The target is an HTH LytTR-type domain-containing protein from Lachnospiraceae, and the sequence shown may be just one domain of it. The site lies mostly on beta strands, with a few loop residues, and mixes aromatic and aliphatic side chains with polar and charged ones.

Target sequence: MRSSRINLKIGICNGSLNTIHNLEEMLHKKEKNYGIGIKIVRFTLDELLSDKNLKYDIIFLEIQSENERLKIAKNYRHLNHKWILIVIGIDDGHAQALLELEVYRLLVKPFNELIFDKYFFEAVNKIKFITREYYFRYNKIRYKLQLSDIIYFQSDKRITYIITDNKLKRIYSCYKTLNIIEEELKEISNEFCRIHQSFLVNLSYVKSFTDSSVQLHDGTVLGISRRRKNETIKKLDALNIPR

The binder is a 126-residue nanobody (VHH), starting from this sequence: QVQLVESGGGLVQAGGSLRLSCAVSGRTFGRYAFGWFRQAPGKEREFVAGISRGGFATYVADSAKGRFTISRDNAKNSVYLQMDSLKPEDTALYYCAALRLPAVPPGNREELAEYWGQGTQVTVSS

All structures and binding outcomes here are computed predictions, and none comes from an experiment. Numbering is sequential along each chain, with no antibody scheme applied.

At the start, the binder's CDR2 loop forms backbone hydrogen bonds with target V221 and G223, while CDR3 lies across target D156, Y161, I163 and I171. Each candidate makes one swap in the reference, meaning the best design so far.

## Candidate 1: A103I

With A103I, the binder may well bind more avidly, according to the prediction. In CDR3, A103 only grazes target Q154, I163 and I171, whereas isoleucine packs against all three and Y161. Neighbouring contacts shift: binder P106 gains target D218, while binder L101, P102 and P105 each give up an interaction. The larger hydrophobic side chain probably fills space that alanine leaves empty. A103I is carried forward.

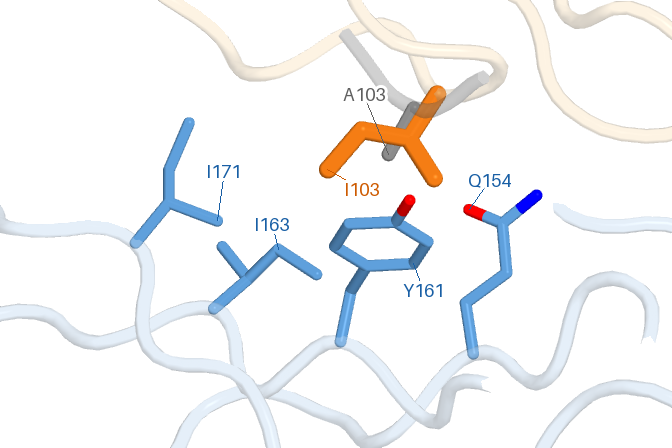
A103I, with the old side chain in gray, the new one in orange, and target Q154, Y161, I163 and I171 in blue. Each close-up shows one of several predicted models, with close polar atoms joined by dashes; the description keeps to bonds found in a majority of the models.

## Candidate 2: P102N

Against the reference, P102N is predicted to lose heavily on binding. This CDR3 proline rests on target D156 and Y161. Asparagine keeps the D156 contact and hydrogen-bonds to D156 and Q154, but leaves Y161 to binder L101, and binder I103 loses target Q154. The new hydrogen bonds apparently cannot make up for the proline ring.

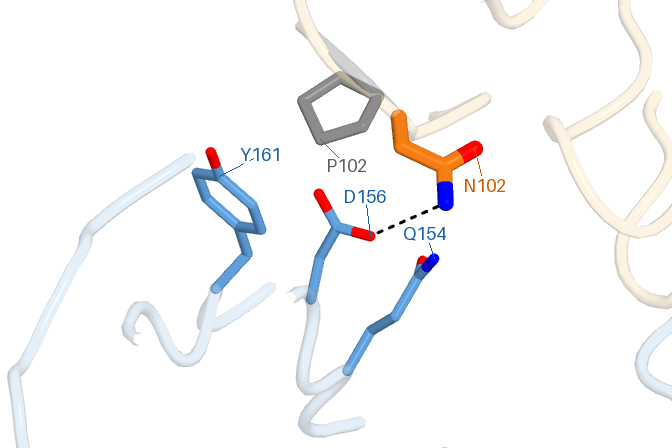
P102N beside target Q154, D156 and Y161.

## Candidate 3: R53W

Our model estimates that R53W greatly diminishes binding. R53, in CDR2, lies against target D156 and forms a salt bridge with it, despite the like charge of target K157 nearby. The tryptophan variant cannot be placed reliably, so its contacts are unknown. Trading a charge pair for a bulky neutral ring is a plausible cause.

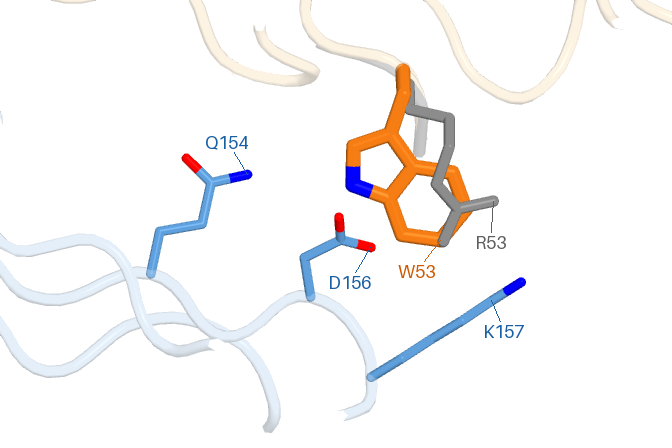
R53W with target Q154, D156 and K157.

## Candidate 4: P102T

P102T on the binder: predicted binding is far down on the reference. Threonine still touches target D156 and adds a hydrogen bond to it, but loses proline's contact with target Y161. As with asparagine, the cost may lie in that lost packing or in a looser loop, since proline's ring restricts the backbone.

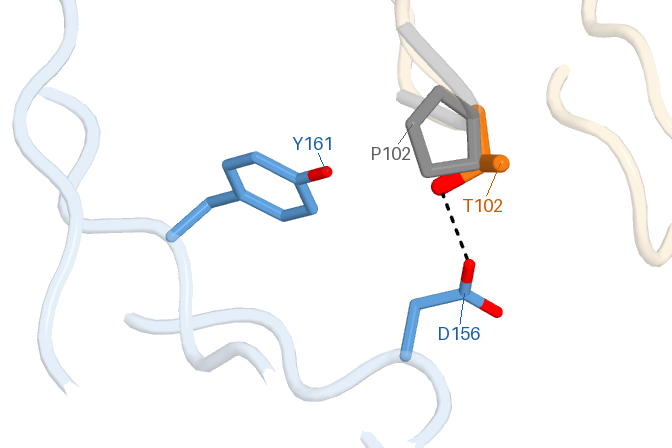
P102T next to target D156 and Y161.

## Candidate 5: P106L

With P106L, the binder is expected to bind less avidly. Proline at this CDR3 position contacts target D218. Leucine lies against target I163 and R170 instead, and binder P105 loses target I171. Fresh packing need not be a net gain, perhaps because replacing proline also alters the loop's shape.

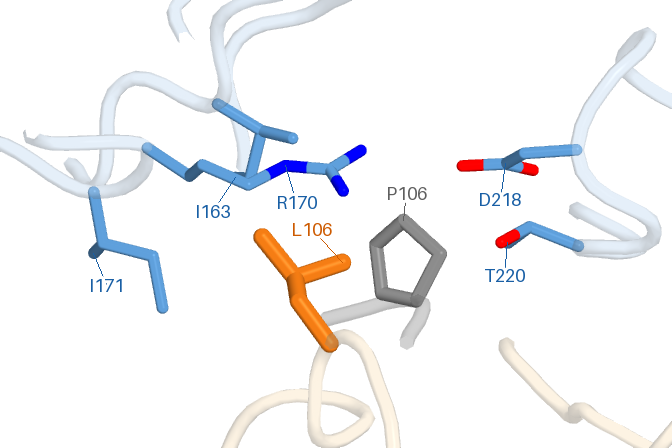
P106L among target I163, R170, I171, D218 and T220.

## Candidate 6: P102L

Against the reference, P102L likely loses by a wide margin in modelled binding. No dependable bound arrangement emerges to compare with proline's fit on target D156 and Y161. A hydrophobic replacement now fares as poorly as the polar ones, which suggests that proline's particular shape and stiffness are what count.

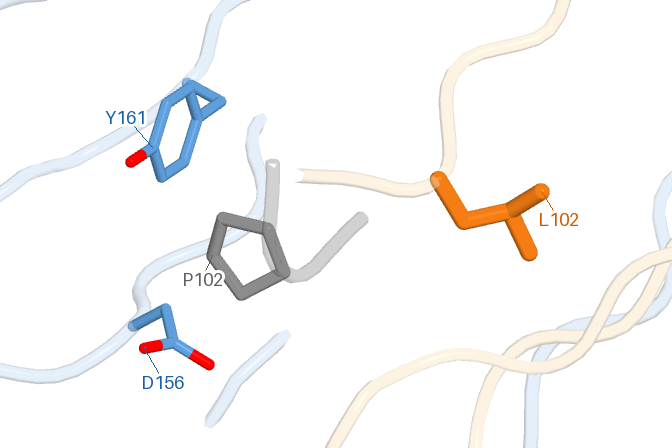
P102L, with the variant laid onto the earlier design's pose, near target D156 and Y161.

## Candidate 7: T58M

Our model estimates that T58M leaves binding about the same. In CDR2, both residues make a backbone-to-backbone hydrogen bond with target V221, and methionine also packs against it. A main-chain bond needs no particular side chain, which may explain the tolerance. The reference keeps T58.

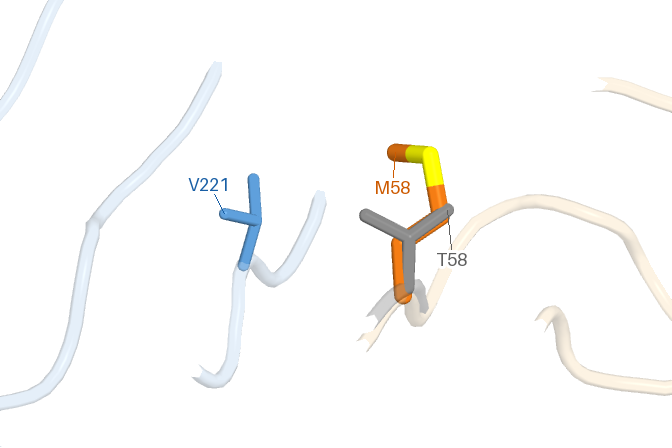
T58M alongside target V221.

## Candidate 8: F56L

F56L on the binder: computed binding is down from the reference. Leucine preserves this CDR2 position's packing with target H196 and F199 and its backbone hydrogen bond to target G223, while binder L101 gains target I171. These contacts do not explain the drop, though a flat ring may fit two aromatic partners better than a branched chain does.

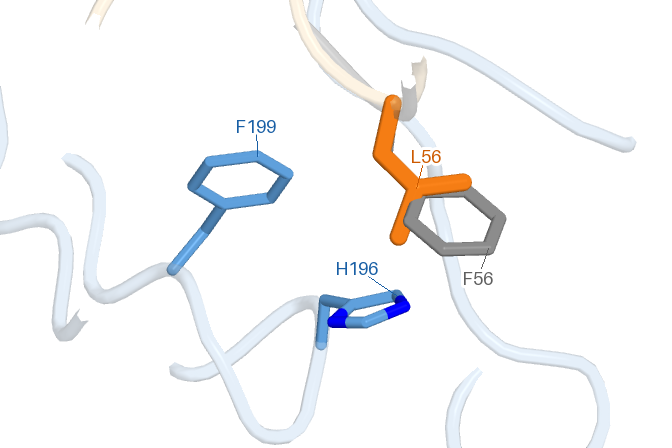
F56L with target H196 and F199.

## Candidate 9: Y59D

With Y59D, the binder is predicted to bind far less avidly. Y59, in CDR2, lies on target G219, and the aspartate variant has no trustworthy placement. Glycine leaves the backbone accessible to a broad ring. Aspartate would cover less of it and might be repelled by neighbouring target D218.

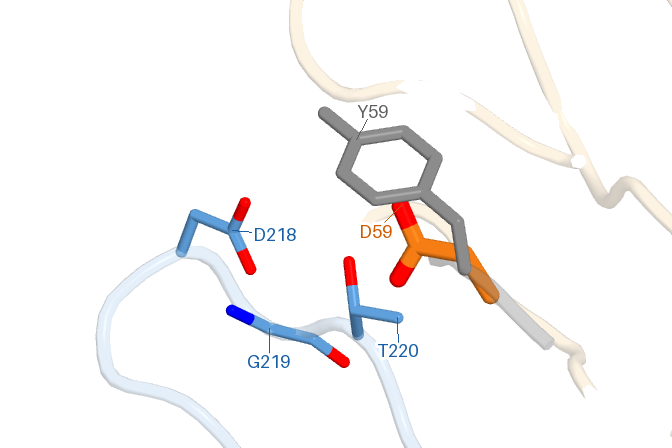
Y59D near target D218, G219 and T220.

## Candidate 10: S52D

Against the reference, S52D likely wins on predicted binding. In CDR2, serine hardly reaches target Q154, whereas the longer aspartate hydrogen-bonds to it. A carboxylate is a good acceptor for a glutamine amide.

CDR3 also resettles. Binder L101 gains target I171 as binder P105 releases it, binder I103 leaves target I163, and binder P106 moves from target D218 to I163 and R170. The benefit may come from the new bond, this repacking or both. S52D joins A103I in the reference.

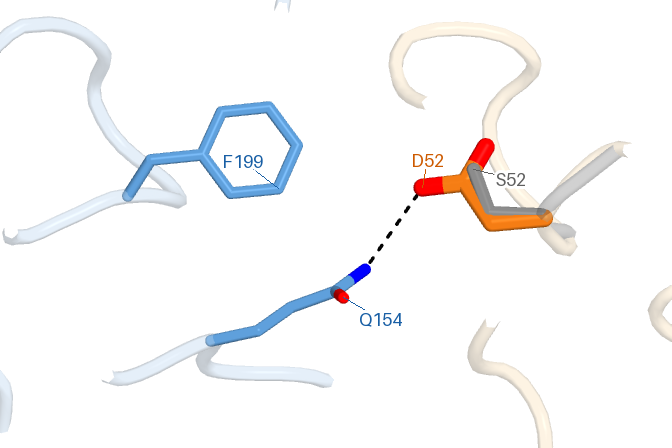
S52D with target Q154 and F199.

## Candidate 11: A57R

Our model estimates that A57R sharply diminishes binding. The methyl group of A57, in CDR2, sits against target F199. With arginine, the binder's position is too uncertain to read contacts from. A long, charged side chain probably cannot be accommodated in that spot.

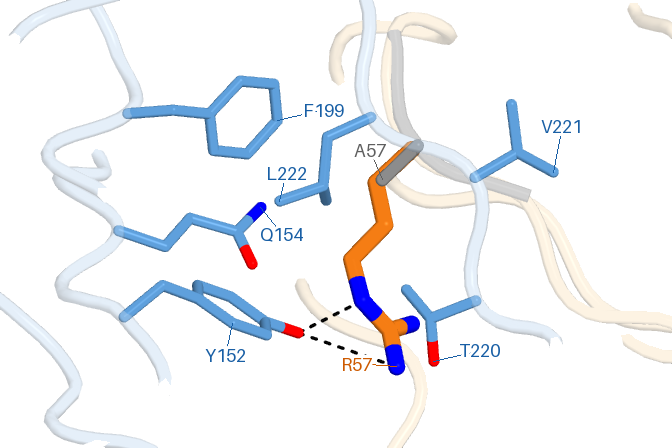
A57R amid target Y152, Q154, F199, T220, V221 and L222.

## Candidate 12: P106D

P106D on the binder: modelled binding falls far below the reference. P106 now packs against target I163, R170 and I171, and aspartate exchanges this for a salt bridge with R170. Binder V104 and P105 pick up contacts, but binder P102 loses target D156 and binder I103 loses target Q154 and Y161. The charge pair seems poor compensation for disturbed packing along CDR3.

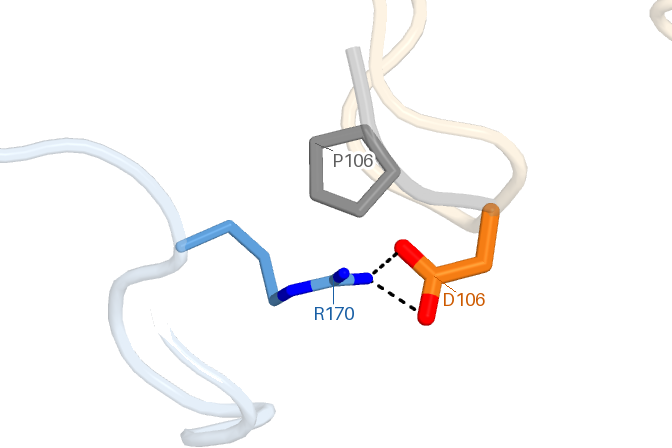
P106D, with the old binder laid onto the new pose, beside target R170.

## Candidate 13: F56L with D52 present

With F56L in the current reference, the binder is expected to bind much less avidly. Leucine again retains the contacts with target H196, F199 and G223. This time binder R53 loses its packing on target D156, and binder L101 and I103 lose target I171, which binder P105 gains. Phenylalanine may therefore help seat both loops.

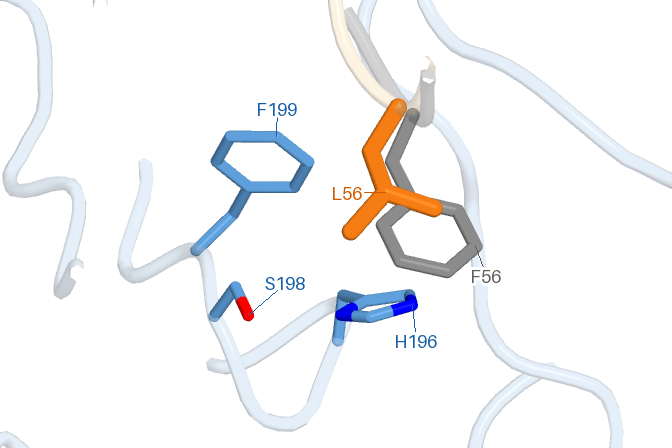
F56L beside target H196, S198 and F199.

## Candidate 14: Y59D with D52 present

Against the current reference, Y59D is predicted to lose badly on binding. Tyrosine's ring is removed from target G219, and once more the variant cannot be positioned with confidence. The same outcome in two backgrounds strengthens the inference that a short acidic side chain does not suit this patch.

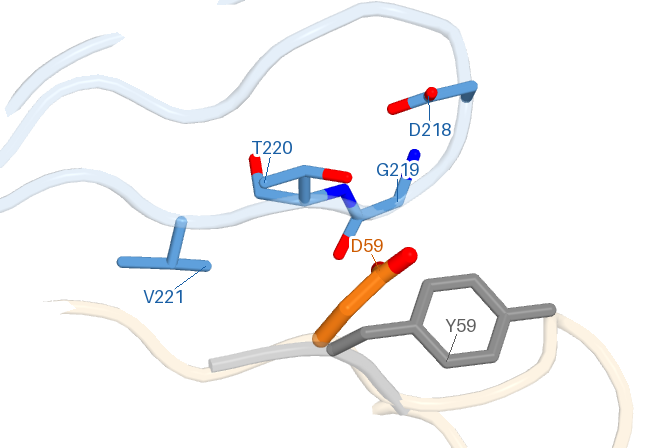
Y59D, with the variant laid onto the earlier design's pose, near target D218, G219, T220 and V221.

## Candidate 15: D52Y

Our model estimates that D52Y severely weakens binding. Tyrosine presses against target Q154 without aspartate's hydrogen bond. Binder R53 also loses its packing on target D156, and binder P106 loses target I171. Taken with serine, this suggests that the position rewards a compact side chain just long enough to bond with Q154. The reference keeps D52.

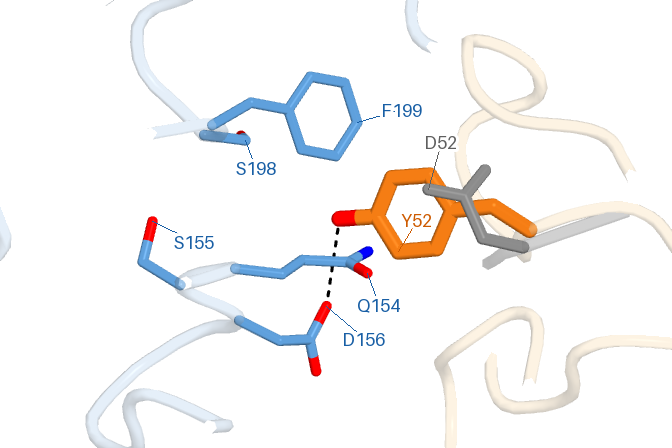
D52Y among target Q154, S155, D156, S198 and F199.

## The final design and its lessons

The best design is S52D/A103I. It is predicted to bind far better than the starting nanobody, and its interface is modelled with confidence.

Final sequence: QVQLVESGGGLVQAGGSLRLSCAVSGRTFGRYAFGWFRQAPGKEREFVAGIDRGGFATYVADSAKGRFTISRDNAKNSVYLQMDSLKPEDTALYYCAALRLPIVPPGNREELAEYWGQGTQVTVSS

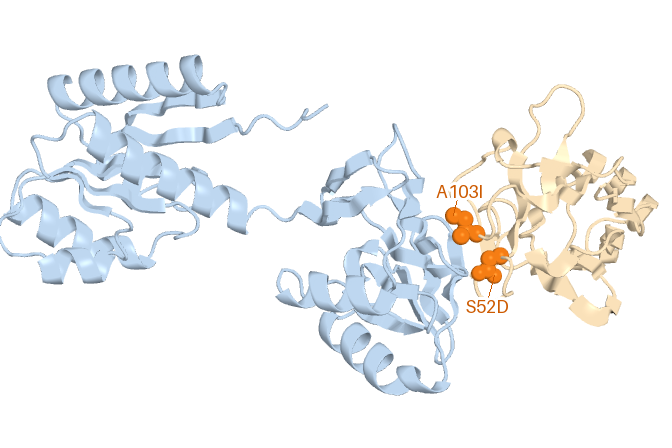
The whole final complex, with the target in pale blue, the binder in pale orange, and the side chains changed by S52D/A103I as orange spheres.

In CDR2, the predictions favor aspartate at 52 to hydrogen-bond with target Q154 and arginine at 53 to pair with target D156. They favor aromatic rings at 56, against target H196 and F199, and at 59, over target G219, with a small alanine at 57. Binder position 58 bonds through its backbone and accepts either threonine or methionine.

In CDR3, they favor a hydrophobic isoleucine at 103, reaching target Q154, Y161 and I171. Proline is preferred both at 102, against target D156 and Y161, and at 106, against target I163, R170 and I171.

The predictions argue against bulk at binder positions 52 and 57, and against giving up R53 or the rings of F56 and Y59. They also discourage replacing P102 or P106, even when the swap offers a new hydrogen bond or salt bridge.